Designing a nanobody against the anti-adapter protein IraM

The target is IraM from Enterobacteriaceae: MEWKVVETIASPESGTIFCKVETQYGLNYILWLKGDYYVRTGEIITTSNRGILINDRRRRVWIAQAMPFTSIGWMGFKQKNACPRQPARDGSSVHG

The starting binder is a nanobody: QVQLQESGGGLVQAGGSLRLSCAASGTISEYDPLGWYRQAPGKEREFVATIYGKENPNYADSVKGRFTISRDNAKNTVYLQMNSLKPEDTAVYYCAVLKIEFDRFLDLTAYWGQGTQVTVSS

Co-folded model of the target and the binder:
């Protein structure tokens, strides 16, 4: 399943990158990414039973949580995280 | 099981309007996304509009401002109001229920209707 990254918010406090993503089915979600890779707008996240790829390349990143997109929720993440630049701090904590 | 029935298709002149309806039966939550998709001859099926929950619509760029998706949860029905129709909108329109499992793989199962033909003459 492919998710196109529409917008990202890095959380320096939590080591999380929040991604607004869209599927090929036109559904919008917020993914909470952890890891060492700074995901950017326009990249494609591919999910499968073999893990995730970003632009067809394996990166040290995993999905910690997913939730349906809402404008109010997304604005809340933006307000809390005005100074992005801090990808996941240790990258090792939560694996599925 | 989920069953979907589209209606409201037909022949219309360019610049005209149509309203599509899709009645869903079976086990459907108000939080299951509903959508409209279309397939023109010789082309792949493409996204038109989706609605998640009560009022979270999303549209393909080609239909923004002309089409409106809405949902009546009491009737388990989704609608597509199509205004300012163009010959390029000619296609079979499909309704879908998209069930997403928020497990570690974000699995999606799509349940499709049989489709309704929309033909826009110039």
């Amino acid at each position: 399943m492919e998710w196109k990254v529409v917008e990202t918010i890095a959380s320096p406090e939590s080591g999380t990158i929040f991604c607004k993503v869209e599927t090929q089915y036109g559904l919008n979600y917020i993914l909470w990414l952890k890891g060492d890779y700074y995901v950017r707008t326009g990249e494609i996240i591919t999910t499968s039973n073999r893990g995730i790829l970003i632009n067809d390349r394996r990166r040290r990143v995993w999905i910690a949580q997913a939730m349906p997109f809402t404008s109010i929720g997304w604005m809340g993440f933006k307000q809390k995280n005005a100074c992005p630049r801090q990808p996941a701090r240790d990258g090792s904590s939560v694996h599925g | 099981q989920v069953q979907l029935q589209e209606s409201g298709g037909g022949l219309v002149q360019a610049g005209g309007s149509l309203r599509l309806s899709c009645a869903a039966s079976g086990t459907i939550s108000e939080y299951d996304p509903l959508g409209w998709y279309r397939q023109a001859p010789g082309k792949e099926r493409e996204f038109v509009a989706t609605i998640y929950g009560k009022e979270n619509p999303n549209y393909a760029d080609s239909v923004k401002g002309r089409f409106t998706i809405s949902r009546d949860n009491a009737k388990n029905t989704v609608y597509l109001q199509m205004n300012s129709l163009k010959p390029e909108d000619t296609a079979v329109y499909y309704c879908a229920v998209l069930k997403i499992e928020f497990d570690r793989f974000l699995d999606l199962t799509a349940y499709w209707g049989q489709g309704t033909q929309v033909t826009v003459s110039s």

The site lies mainly on IraM's strands, which carry W3, L27, Y29, L31, I63, A66 and P68. Loops contribute Y25, S48, N49 and T70, and a helix contributes S71. Numbering is sequential along each chain and follows no antibody scheme. All structures and binding outcomes here are predictions, with no measured affinities behind them. The starting nanobody, which cannot be placed reliably on IraM, is the first running best.

1. Swapping N to D at position 56, in the binder's CDR2, leaves predicted binding about the same. The swap adds a negative charge with little change in shape, but neither version has a dependable pose from which to read contacts. It is not kept.

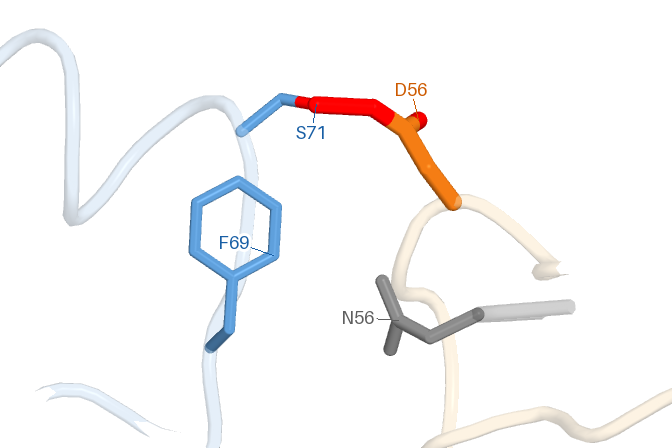
N to D at position 56 near target F69 and S71, with the old side chain gray, the new one orange and target residues blue. The close-ups each come from a single predicted structure, whose polar contacts are dashed; the description keeps to bonds found in a majority of the models.

2. With A to P at position 110, in CDR3, predicted binding is improved. The binder now takes a defined position, with P110 against target Y25. Proline offers a nonpolar ring that suits an aromatic face, and it also restricts the backbone, so either property may help. This becomes the running best.

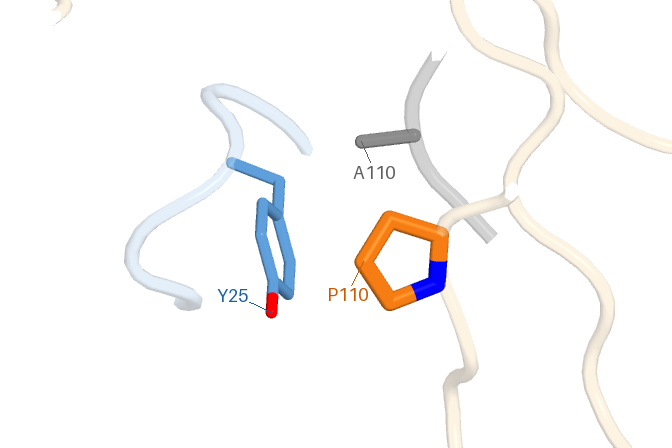
A to P at position 110, with target Y25.

3. Changing D to S at position 107, in CDR3, leaves predicted binding essentially unchanged. D107 only grazes target M1, and serine makes no lasting contact, while binder F102 gains packing against target Y29. The acidic group seems to contribute little here. The running best retains D107.

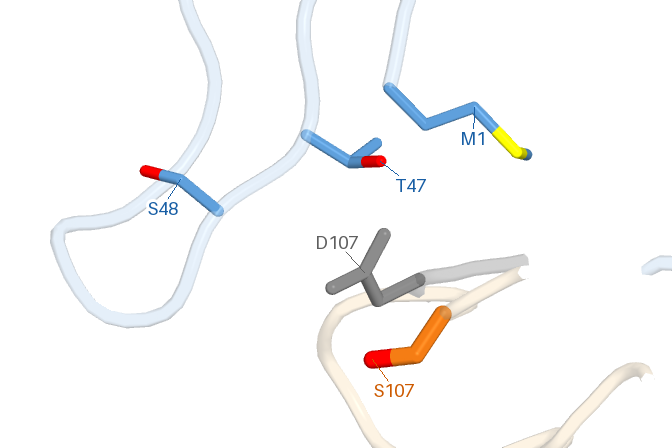
D to S at position 107, with target M1, T47 and S48.

4. Predicted binding holds about level after I to V at position 100, in CDR3. Both side chains rest against target Y29, suggesting that isoleucine's extra carbon adds little in this pose. The swap is set aside.

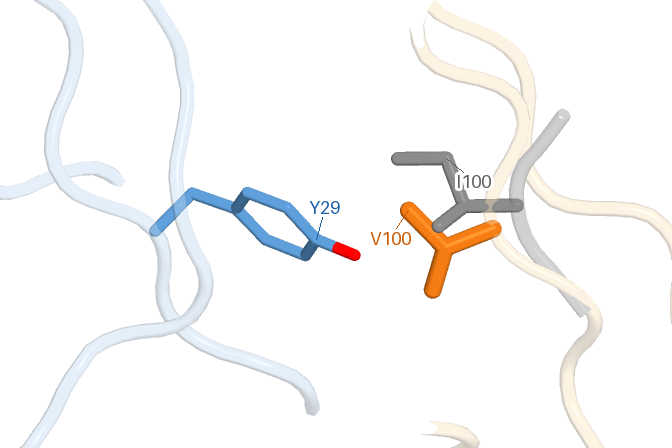
I to V at position 100 beside target Y29, with the old binder laid onto the new pose.

5. The swap R to Q at position 104, in CDR3, makes little difference to predicted binding. Neither residue holds a steady contact with IraM, which may explain why the positive charge is dispensable. The running best stands.

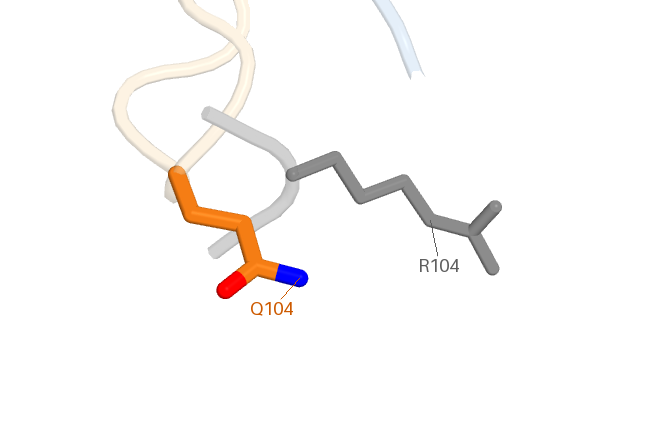
R to Q at position 104, with no target residue close enough to draw.

6. Changing P to M at position 33, in CDR1, is predicted to weaken binding. P33 sits against target L27, whereas the methionine variant has no reliable placement. A longer, flexible side chain may fit poorly here, or the loop may need proline's rigidity. P33 stays.

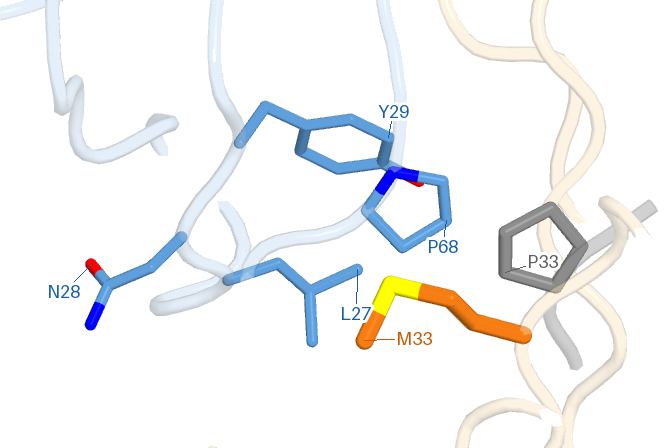
P to M at position 33, with target L27, N28, Y29 and P68.

7. The swap N to D at position 56, now made with P110 present, is predicted to strengthen binding. D56 keeps asparagine's packing against target T70 and adds hydrogen bonds to the backbone and side chain of target S71. Elsewhere, binder T50 meets target G26, and binder N58 hydrogen-bonds to target E22. A carboxylate is a good acceptor for backbone amides and serine hydroxyls, and the contrast with trial 1 suggests that it helps only once the binder is seated. D56 joins the running best.

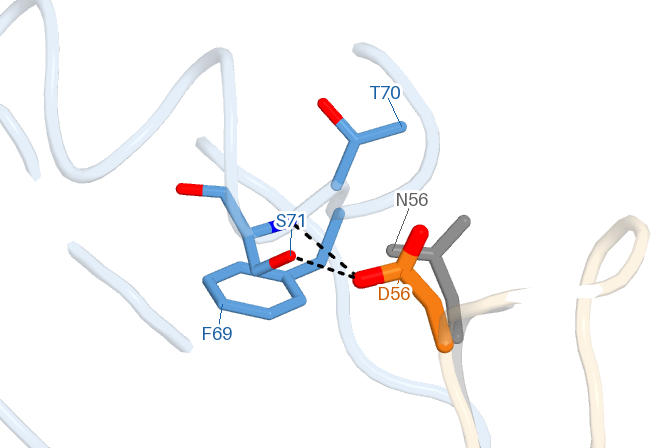
N to D at position 56 near target F69, T70 and S71, with the old binder laid onto the new pose.

8. With two CDR3 swaps, F to W at position 105 and L to Y at position 108, predicted binding is reduced. F105 lies against target S48 and N49, while W105 meets target W3, T47 and I63 instead. Y108 keeps leucine's contacts with target L27 and Y29 and adds a hydrogen bond to the latter, but loses target M1, T23 and Y25. Binder T50 gains target L27, and binder Y52 loses target T70. The larger rings may disturb the fit, though neither can be blamed alone. Both are dropped.

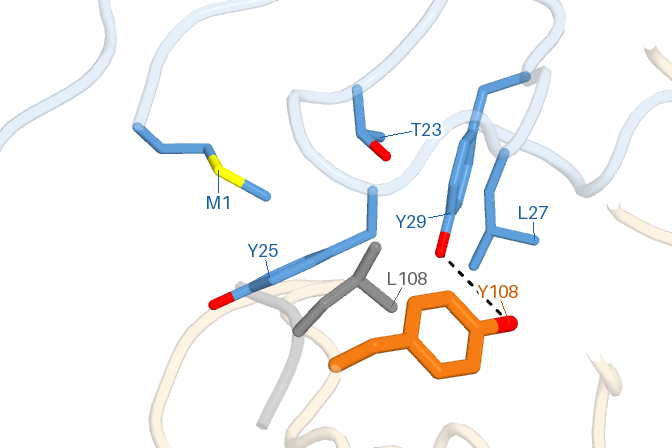
L to Y at position 108, with target M1, T23, Y25, L27 and Y29.

9. With two CDR3 swaps, L to V at position 98 and I to L at position 100, predicted binding is greatly improved. V98 keeps the contact with target Y25 and adds target L27. Position 100, which by now rests on target P68, moves to target Y29 and A66. Binder T50, F102 and L106 gain packing on target L27, I63 and L31, respectively. Meanwhile, binder N58 loses its bond to target E22, and binder L108 leaves target L27. The altered side-chain shapes probably let CDR3 settle better on this hydrophobic surface. The credit belongs to the pair, and both are carried forward.

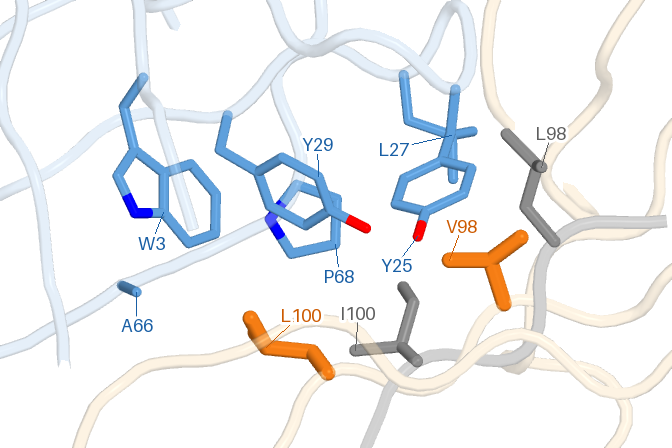
L to V at position 98 and I to L at position 100, with target W3, Y25, L27, Y29, A66 and P68.

10. Swapping F to P at position 105 is predicted to weaken binding sharply. Phenylalanine covers target S48 and N49, and with proline the binder has no dependable pose. Loss of the aromatic surface, a constrained backbone or both could be responsible. F105 is retained.

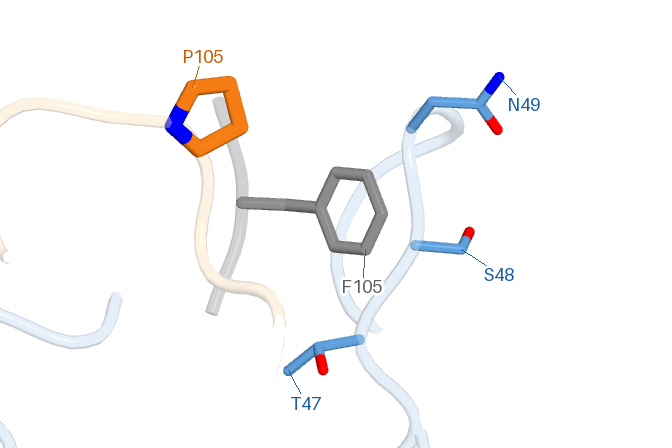
F to P at position 105 near target T47, S48 and N49, with the variant laid onto the earlier design's pose.

11. When E to A at position 55, in CDR2, accompanies F to P at position 105, predicted binding is greatly reduced. In the running best, E55 just brushes target T70 and F105 meets target S48 and N49; the variant cannot be placed with confidence. Proline alone does similar damage, so alanine provides no rescue and its own effect is unknown. Neither swap is kept.

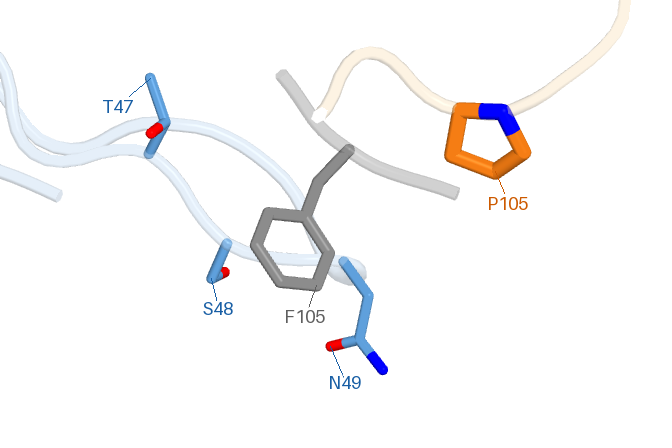
F to P at position 105, with target T47, S48 and N49.

12. Together, Y to A at position 52 and G to T at position 53, both in CDR2, are predicted to weaken binding greatly. Y52 packs against target P68, whereas A52 only skims target F69. T53 brushes target T70, where glycine has no steady contact, and binder F102 loses target I63. The missing ring is a plausible cause, but this trial cannot separate the swaps. Both are discarded.

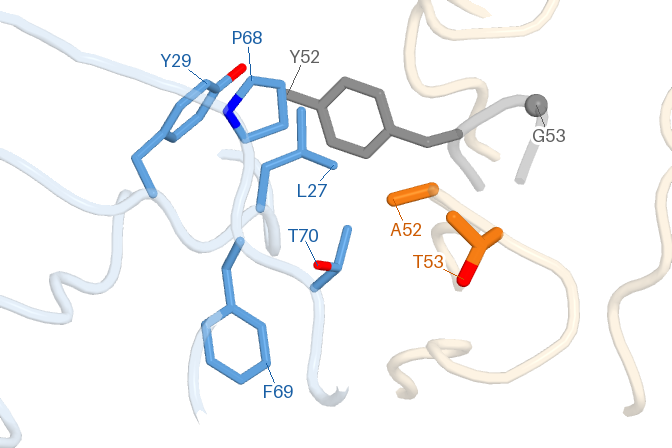
Y to A at position 52 and G to T at position 53, with target L27, Y29, P68, F69 and T70.

13. With Y to A at position 52 alone, predicted binding is again greatly reduced. Packing on target P68 gives way to a glancing contact with target F69, and binder L106 loses target L31. Removing the tyrosine ring is therefore enough for a large predicted loss, perhaps because its hold on P68 also helps position CDR3. Y52 stays.

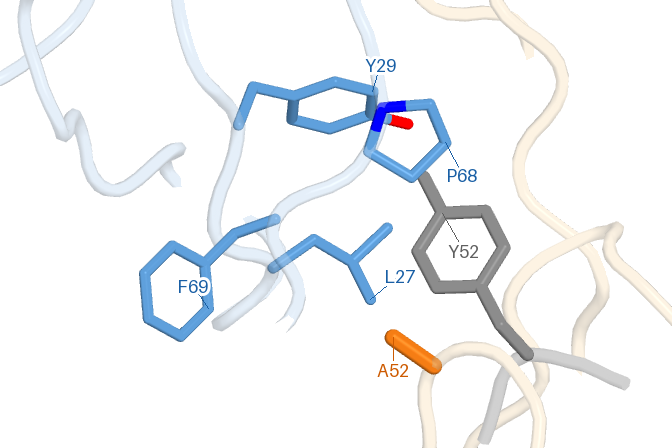
Y to A at position 52, with target L27, Y29, P68 and F69.

14. Changing Y to I at position 31, in CDR1, is predicted to weaken binding severely. Binder Y31 has no stable contact with IraM, yet the variant lacks a reliable pose. The contacts do not explain this, although the tyrosine might support the binder's own loops. The swap is rejected.

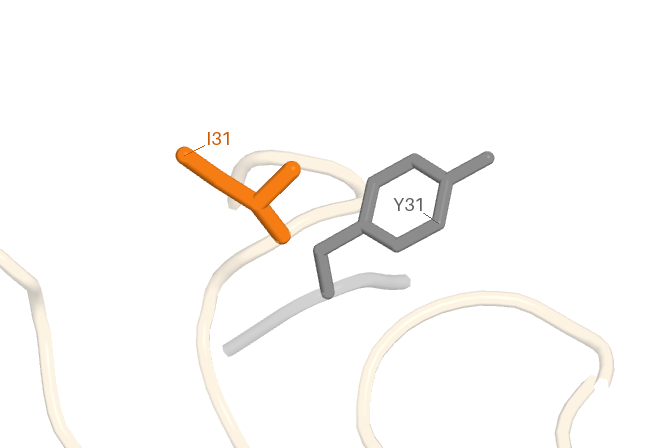
Y to I at position 31, with no target residue close enough to draw.

15. After D to P at position 107, predicted binding is sharply reduced. D107 touches target M1 and W3 only lightly, but the proline variant has no settled placement. Since serine is tolerated in trial 3, albeit in an earlier design, backbone restriction seems a likelier cause than lost charge. D107 remains.

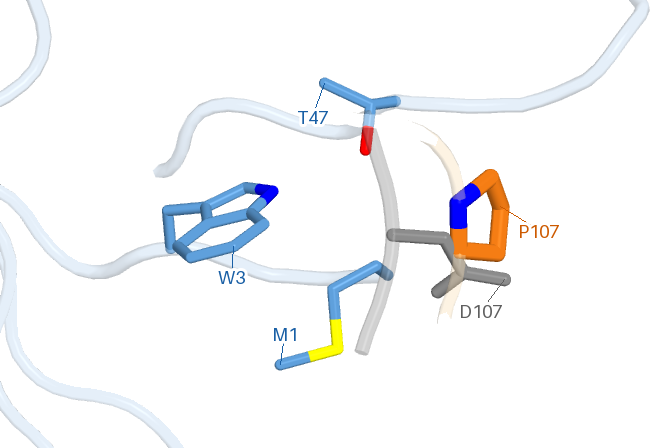
D to P at position 107 near target M1, W3 and T47, with the variant laid onto the earlier design's pose.

16. The swap V to T at position 98 is predicted to weaken binding greatly. V98 nestles against target Y25 and L27, while the threonine variant cannot be positioned reliably. Threonine has nearly valine's shape but replaces a methyl with a hydroxyl. Leucine and valine both pack here, so the likely cost is burying a polar group on a nonpolar patch. V98 is kept.

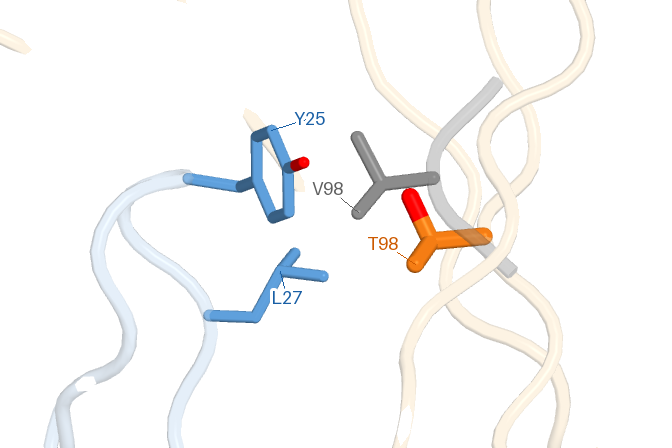
V to T at position 98, with target Y25 and L27.

The best design overall comes from trial 9 and carries N to D at position 56, L to V at position 98, I to L at position 100 and A to P at position 110. Its predicted binding is greatly improved over the start, and its interface is modelled with confidence.

Its sequence is: QVQLQESGGGLVQAGGSLRLSCAASGTISEYDPLGWYRQAPGKEREFVATIYGKEDPNYADSVKGRFTISRDNAKNTVYLQMNSLKPEDTAVYYCAVVKLEFDRFLDLTPYWGQGTQVTVSS

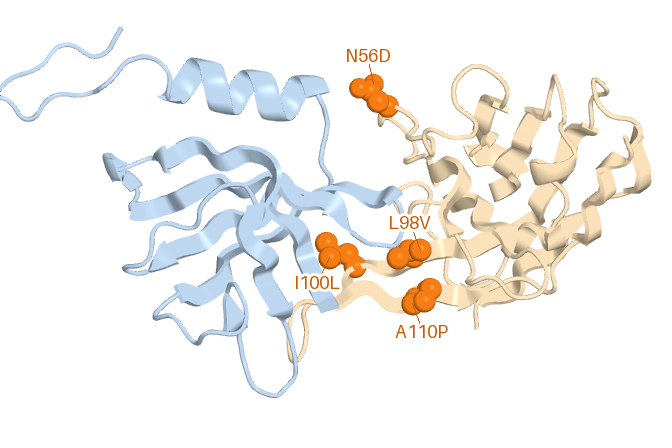
The whole final complex, with IraM pale blue, the binder pale orange and the side chains that differ from the start as orange spheres.

Against IraM, the predictions favor a broad nonpolar surface centred on CDR3. Binder V98, L108 and P110 gather around target Y25 with framework Y37 and F47, while binder L100 covers target Y29 and A66. Binder F102 meets target I63 and Q65, and binder L106 spans target W3, L31, T47, I63 and A66, though neither these two nor the framework positions are tested by a swap. The preferred side chains are aliphatic at 98 and 100, with valine and leucine the best pair tried, proline at 33 and 110, tyrosine at 52 and phenylalanine at 105. Aspartate at 56 supplies hydrogen bonding to target S71, and binder T50 and N58 bond to the backbone of target G26.

The predictions argue against a polar group at binder position 98, proline at 105 or 107, methionine at 33, removing the ring at 52, and enlarging 105 and 108 together. They also favor keeping binder Y31, even though it makes no steady contact with the target.